# Editing a minibinder against a Moraxella cuniculi diphosphokinase

The binder covers a surface where a helix lies beside exposed strands and a loop, with further helical residues along the far edge. This surface belongs to 2-amino-4-hydroxy-6-hydroxymethyldihydropteridine diphosphokinase, a folate biosynthesis enzyme from Moraxella cuniculi. All structures and binding outcomes here are computed, not measured.

Target sequence: MKVQEAVLCLGSNYRAEQGFDVALDKLGRLGSLRLSQVIQGADIEARSSLIYHNVCVHLQLYQDIAHDSLQQQLKQIEKLCGRDEHKKTAEFDYQVALDIDILAVCIKNNWQVNPKRLPFKAHERIGIQQLASFLL

Starting 94-residue binder: ERPFFAFERLSPAERQRLVDFFRERFGLTSPREHRRFMVRFQLALQEFLDLVEGDDRDAPFEFEGMSREEFDELLEELERLFGPDFRDRQRFRQ

Co-folded model of the target and the binder:
Amino acid sequence: MKVQEAVLCLGSNYRAEQGFDVALDKLGRLGSLRLSQVIQGADIEARSSLIYHNVCVHLQLYQDIAHDSLQQQLKQIEKLCGRDEHKKTAEFDYQVALDIDILAVCIKNNWQVNPKRLPFKAHERIGIQQLASFLL
Amino acid sequence: ERPFFAFERLSPAERQRLVDFFRERFGLTSPREHRRFMVRFQLALQEFLDLVEGDDRDAPFEFEGMSREEFDELLEELERLFGPDFRDRQRFRQ
Repeated sequence: MKVQEAVLCLGSNYRAEQGFDVALDKLGRLGSLRLSQVIQGADIEARSSLIYHNVCVHLQLYQDIAHDSLQQQLKQIEKLCGRDEHKKTAEFDYQVALDIDILAVCIKNNWQVNPKRLPFKAHERIGIQQLASFLL
Repeated sequence: ERPFFAFERLSPAERQRLVDFFRERFGLTSPREHRRFMVRFQLALQEFLDLVEGDDRDAPFEFEGMSREEFDELLEELERLFGPDFRDRQRFRQ
């Protein structure tokens, strides 16, 4: 099954400018992009100073690709951002330089959402409202 | 492709004026450059506002070669163009 379009959520709590810059450059080579506004997250887990930023992306692929191929490319992009700069220390155990989640895909002109991801998280709903409100 | 910057709080005309303002001010030549710039701008805005709220006057800040003071001047100009609540309208928190 070949993906035509996707809605993605990029997230970072560590060097988000660099991670988003790399991600958007690589994703822009795969297709046309529309972006949500960047959403700043509250600290959910602990009293750490790490602030999450998220931006949702609507990707319209120039060439349809298999779902697994899309996932592999997204994983590769994540590794580019985190490979050399992701260091585990007691102080920064939960640093995420870049995380890319697939929120929805369009296959054969039908949009699909993984039921395990429902309900969408608050920041995902904000981004989806801006990019693809019909999914809500 | 035009950069899309989701501004539910700005009209289409206001969005175009903002795009034109940034293109002229920062010499942006392509939709890709504009898209990249807008993400960077939003991150910088959020950082700037956090520093102001925390009264952290010694924290380093830079955006596109601008100091903290120069960035504040940019925001004041945007508020004159788009209204005094511009910085709050361009900030999204969950």

The binder approaches with its second helix, its N-terminal loop and its C-terminal end. Edits always refer to the binder. Each variant is built on and compared with the reference, the best design so far.

## p.Gln42Ser + p.Arg93Pro

Serine at 42 with proline at 93 is computed to be strongly unfavorable, and no reliable binding mode emerges. In the reference, binder Gln42 in helix 2 lies against target Gln37 and Val38 and hydrogen-bonds to the Val38 backbone, while Arg93 only grazes the target. Serine may be too short for that bond, or proline may distort the tail.

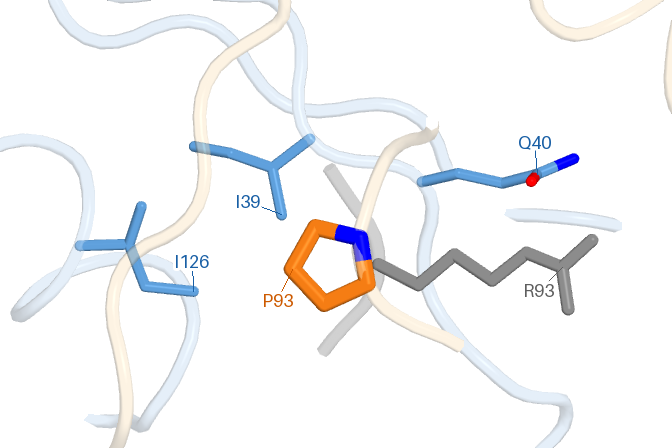
The p.Arg93Pro edit overlaid on the reference pose near target Ile39, Gln40 and Ile126, with the old side chain gray, the new one orange and target residues blue. Dashes in these pictures mark polar contacts in a single prediction; the discussion ignores those that don't recur across predictions.

## p.Val39Tyr

With tyrosine at 39, predicted binding is greatly reduced and the binder's placement becomes uncertain. Binder Val39, in helix 2, rests against target Phe20. A small hydrophobic side chain suits this spot, and a large ring probably keeps the helix from seating.

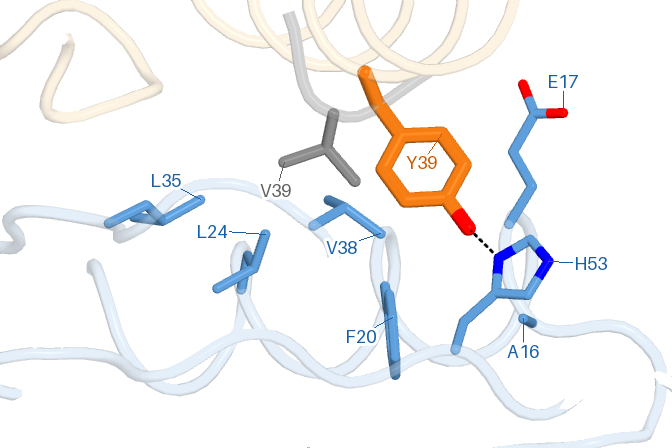
The p.Val39Tyr edit near target Phe20, Leu24, Leu35 and Val38.

## p.Phe5Lys + p.Gln94Asn

Lysine at 5 and asparagine at 94 are together predicted to destabilize the complex. In the N-terminal loop, Phe5 touches target Gln37, whereas lysine finds no lasting partner. The terminal Asn94 keeps the backbone pairing with target Gln40 and touches Ile39, Ala122 and His123, but lacks the hydrogen bonds Gln94 makes to His123. Either loss could be responsible.

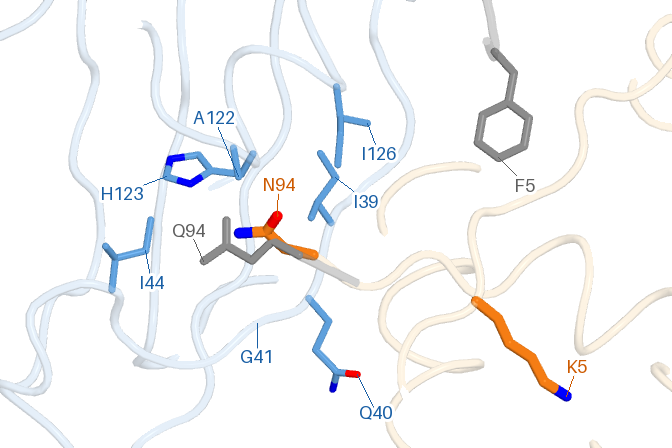
The p.Gln94Asn edit, from the variant also carrying p.Phe5Lys, near target Gln40, Ala122 and His123.

## p.Leu10Phe + p.Gln46Phe

Phenylalanine at both 10 and 46 is computed to be favorable, and this variant becomes the reference. Gln46, in helix 2, hydrogen-bonds to target His53 and the Val38 backbone. Phe46 gives up those bonds and lies across Val38, Gln40 and His53, plausibly burying more surface. Loop position 10 stays clear of the target, although an indirect contribution remains possible.

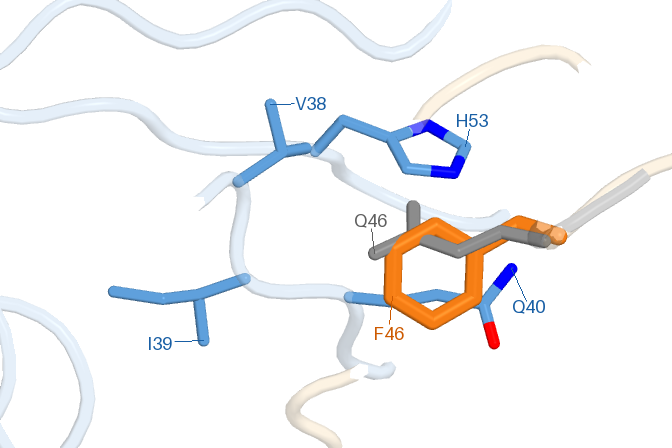
The p.Gln46Phe edit beside target Val38, Gln40 and His53.

## p.Arg36Asn + p.Phe46Gln

Asparagine at 36 with glutamine restored at 46 is predicted to destabilize the complex severely, leaving no dependable pose. The edits remove the salt bridge from binder Arg36, in helix 2, to target Asp21, along with the ring covering Val38, Gln40 and His53. Since the starting design docks with Gln46, the lost arginine is a likely contributor.

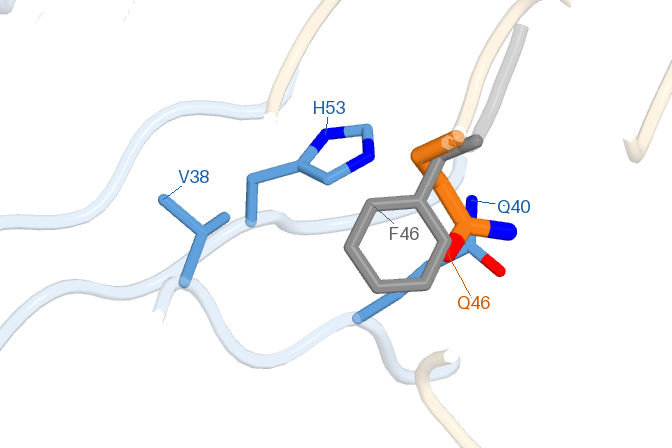
The p.Phe46Gln edit overlaid on the reference pose near target Val38, Gln40 and His53.

## p.Gln90Met

When methionine replaces Gln90 in helix 4, predicted binding is improved, and the edit is kept. Gln90 only brushes target Gln37, whereas Met90 hydrogen-bonds to it through its own backbone. Binder Gln94 also gains contact with target Ile39. Because the new bond uses the main chain, methionine probably helps by repositioning the C-terminal end.

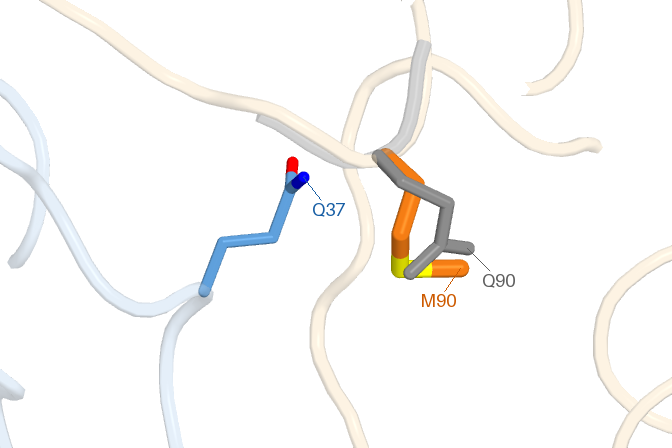
The p.Gln90Met edit beside target Gln37.

## p.Val39Phe + p.Arg40Tyr

Phenylalanine at 39 with tyrosine at 40 is computed to be highly unfavorable, with no convincing docked arrangement. In the reference, Val39 nestles against target Phe20 and Leu24, and Arg40 forms a salt bridge with Glu17. Crowding at 39 would match the earlier tyrosine result, and losing the positive charge may add to it.

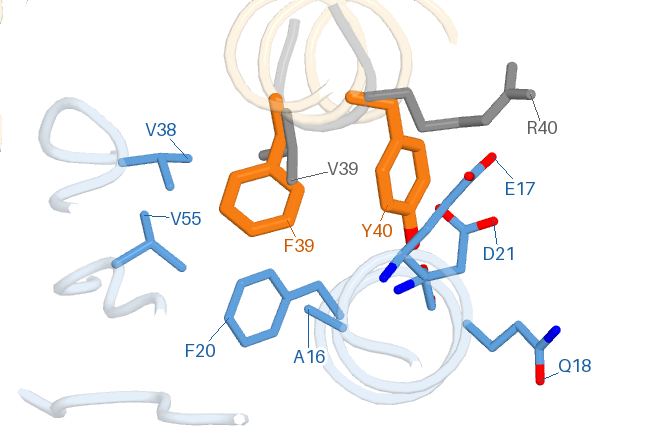
The p.Val39Phe and p.Arg40Tyr edits overlaid on the reference pose near target Glu17, Phe20 and Asp21.

## p.Ala6Ile

Isoleucine at 6 is predicted to destabilize the complex. Like alanine, this loop residue pairs its backbone with target Leu35 and touches Gln130, so the bulk buys no new partner. Binder Arg32 also ends up near target Arg29, a like charge. The branched side chain may shift the binder slightly, though the contacts do not settle this.

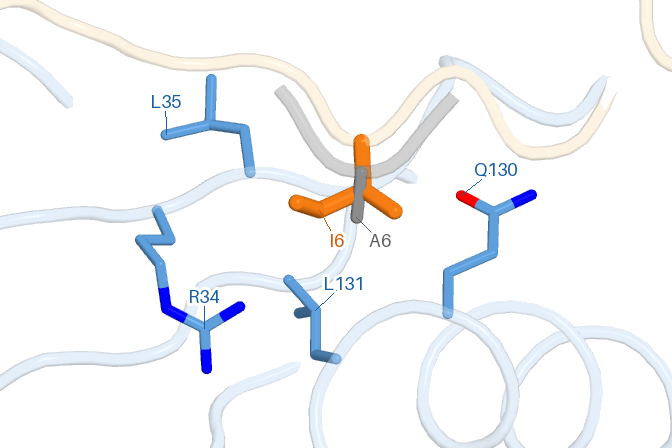
The p.Ala6Ile edit near target Leu35, Gln130 and Leu131.

## p.Phe4His + p.Glu8Gln

With histidine at 4 and glutamine at 8, predicted binding is essentially unchanged, and the reference stands. Loop position 4 bonds to target Leu35 backbone to backbone, which either ring allows. Gln8 still touches target Gln130 and adds a backbone hydrogen bond to Gln37, while binder Gln94 loses contact with Ile39.

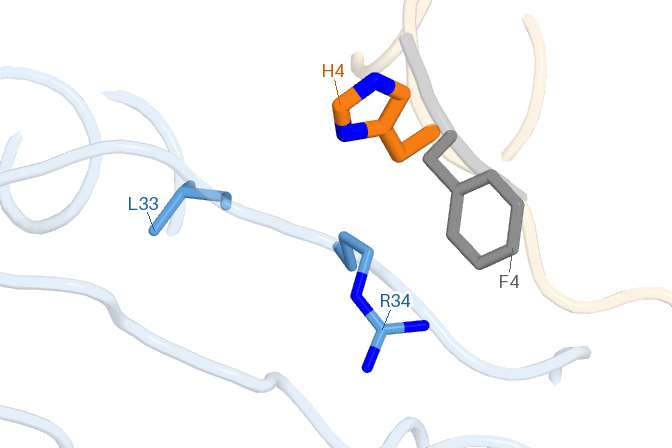
The p.Phe4His edit near target Leu33 and Arg34.

## p.Arg93Leu

Leucine at 93 is computed to be about neutral and is not adopted. In the current reference, Arg93 in the tail hydrogen-bonds to target Gln40; leucine simply leans on that residue. Neighboring Gln94 trades target Ile39 for Ala122. The arginine's hydrogen bond thus appears replaceable by nonpolar contact.

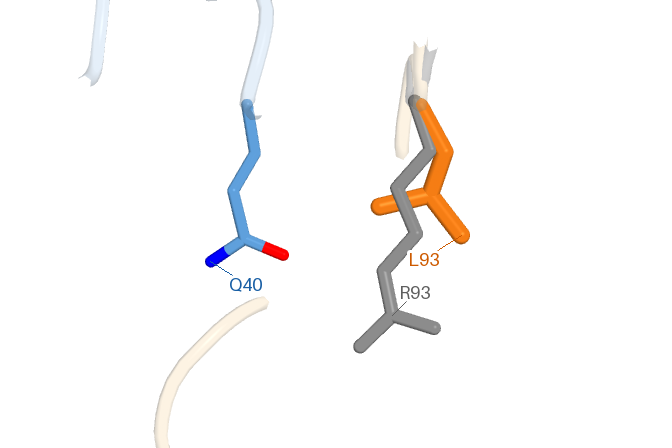
The p.Arg93Leu edit beside target Gln40.

## p.Glu8Asp

Shortening Glu8 to aspartate is predicted to stabilize the complex, giving a new reference. Glutamate only touches target Gln130, whereas aspartate also hydrogen-bonds to it. The shorter side chain seems to place its carboxylate better, enough to outweigh a lost contact between binder Phe5 and target Leu35.

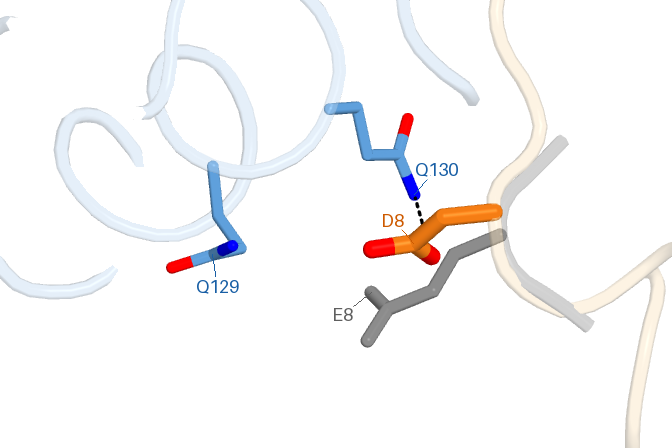
The p.Glu8Asp edit near target Gln129 and Gln130.

## p.Phe46Tyr

Tyrosine at 46 leaves predicted binding much the same, so phenylalanine stays. Both rings cover target Val38, Gln40 and His53. Tyrosine adds a hydrogen bond to the Val38 backbone, and binder Asp50 gains one to Gln40. These bonds may only repay the cost of stripping water from polar groups.

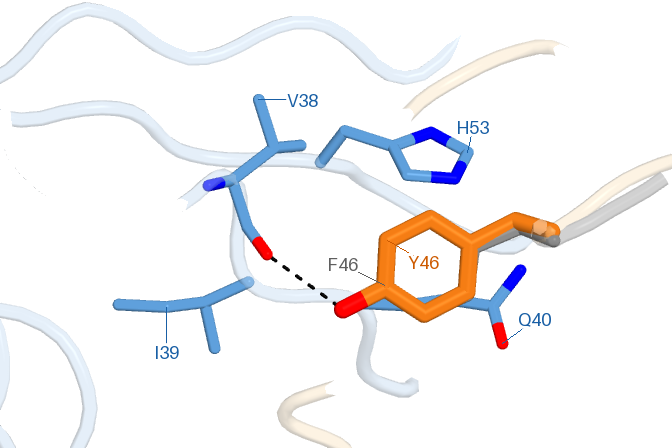
The p.Phe46Tyr edit beside target Val38, Gln40 and His53.

## p.Pro12Tyr + p.Phe92Val

For tyrosine at 12 with valine at 92, predicted binding is improved, and both edits are carried forward. Position 12, in helix 1, makes no sustained target contact. In the tail, Val92 retains Phe92's contacts with target Ile39 and Ile126 and its backbone pairing with Gln40, and adds Gln37. Binder Phe5 and Ala6 also reach target Leu35 and Leu131, respectively. Valine may let the binder settle closer, but its effect is not isolated.

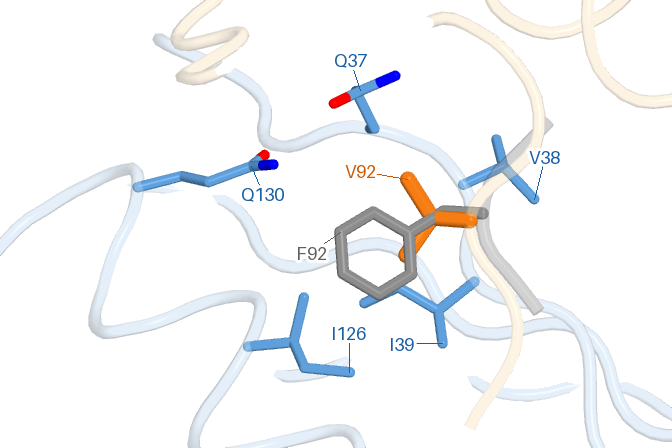
The p.Phe92Val edit near target Gln37, Ile39 and Ile126.

## p.Val39Trp + p.Gln94His

With tryptophan at 39 and histidine at 94, predicted binding is sharply reduced. Trp39 touches target Asp21 as well as Phe20 and Leu24, but binder Arg40 loses its salt bridge to Asp21, and the N-terminal loop loses contacts with target Ser36 and Leu131. His94 keeps the Gln40 backbone pairing while exchanging Ala122 for Ile39 and His123. Crowding at 39 is again the likelier cause.

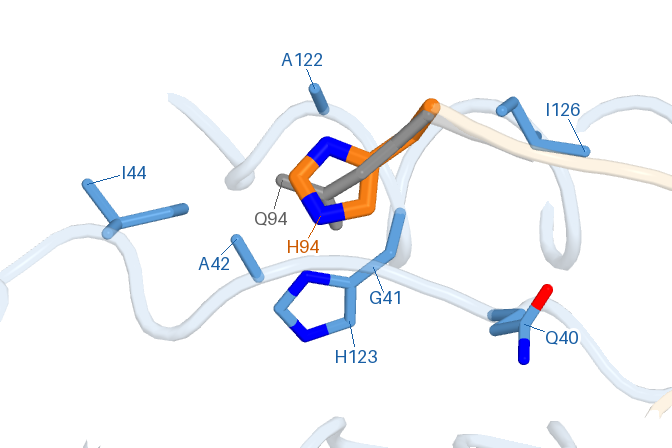
The p.Gln94His edit near target Gln40, Ala122 and His123.

## p.Arg35Asn + p.Leu49Met

Asparagine at 35 and methionine at 49, both in helix 2, have little computed effect and are not retained. Arg35 lies on target Leu33 and Leu35, while the shorter asparagine reaches only Leu35. Position 49 stays off the target. Binder Arg36 gains a salt bridge to target Asp25 as Arg40 loses one to Glu17, changes that may cancel.

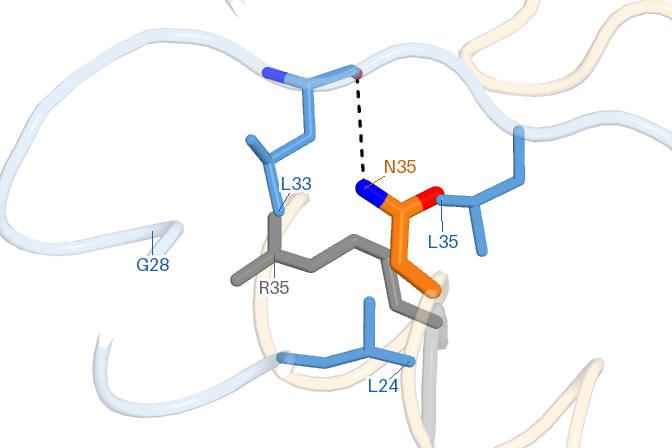
The p.Arg35Asn edit near target Leu33 and Leu35.

## p.Ala6Val + p.Val92Ile

Valine at 6 with isoleucine at 92 is computed to be unfavorable. Both slightly larger residues keep their predecessors' partners, and only binder Phe7's contact with target Ser36 disappears, so the contacts explain little. The earlier result with isoleucine at 6 casts suspicion on branching there, without clearing Ile92.

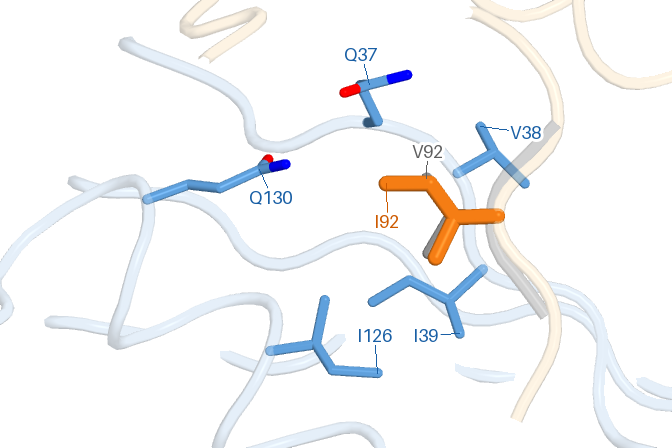
The p.Val92Ile edit near target Gln37, Ile39 and Ile126.

## p.Arg35Trp + p.Gln42Leu

With tryptophan at 35 and leucine at 42, predicted binding is reduced. Trp35 spreads beyond target Leu33 and Leu35 onto Gly28 and Ser32. Leu42 still touches target Val38, but its side chain cannot hydrogen-bond to that backbone, and binder Arg40 loses its salt bridge to Glu17. The extra coverage apparently does not compensate for these polar losses.

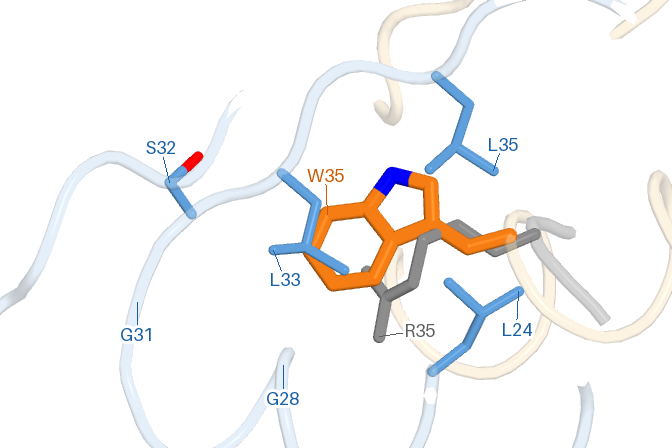
The p.Arg35Trp edit near target Gly28, Ser32, Leu33 and Leu35.

## The final design and what the target wants

The best design carries p.Glu8Asp + p.Leu10Phe + p.Pro12Tyr + p.Gln46Phe + p.Gln90Met + p.Phe92Val. Its predicted binding is greatly improved over the start, and its interface is modelled with confidence.

Final sequence: ERPFFAFDRFSYAERQRLVDFFRERFGLTSPREHRRFMVRFQLALFEFLDLVEGDDRDAPFEFEGMSREEFDELLEELERLFGPDFRDRMRVRQ

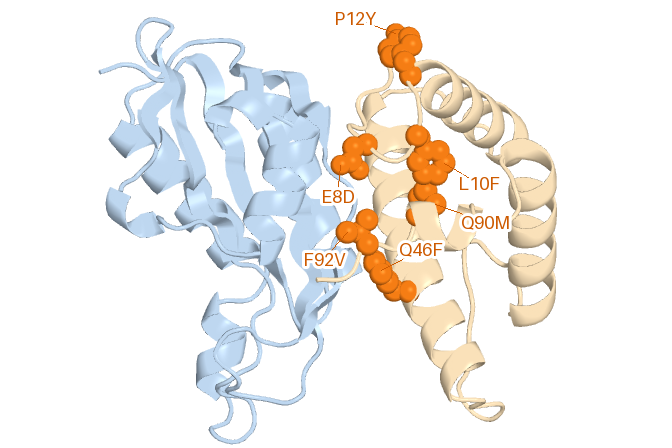
The final complex, with the target pale blue, the binder pale orange and side chains that differ from the start as orange spheres.

Along helix 2, the predictions favor a small hydrophobic residue at 39 against target Phe20 and Leu24, and phenylalanine or tyrosine at 46 over Val38, Gln40 and His53. Between them, Leu43 rests on target Ala16, Glu17 and His53, and Gln42 bonds to the Val38 backbone. Arginines at 32, 36 and 40 complement target Asp25, Asp21 and Glu17. The support for positions 36, 40 and 42 comes only from paired edits, and 32 and 43 are untested.

The binder's ends hold on largely through backbone hydrogen bonds, from positions 4 and 6 to target Leu35, 89 and 90 to Gln37, and 92 and 94 to Gln40. Here the predictions favor alanine at 6, aspartate at 8 for target Gln130, and methionine at 90. More tentatively, they favor valine at 92 against target Ile39 and Ile126, and glutamine at 94.

The predictions argue most clearly against aromatic bulk at 39, followed by branched residues at 6, and suggest caution in removing the helix's charges or its bond to target Val38. Extra contacts alone are no guarantee of better predicted binding on this surface.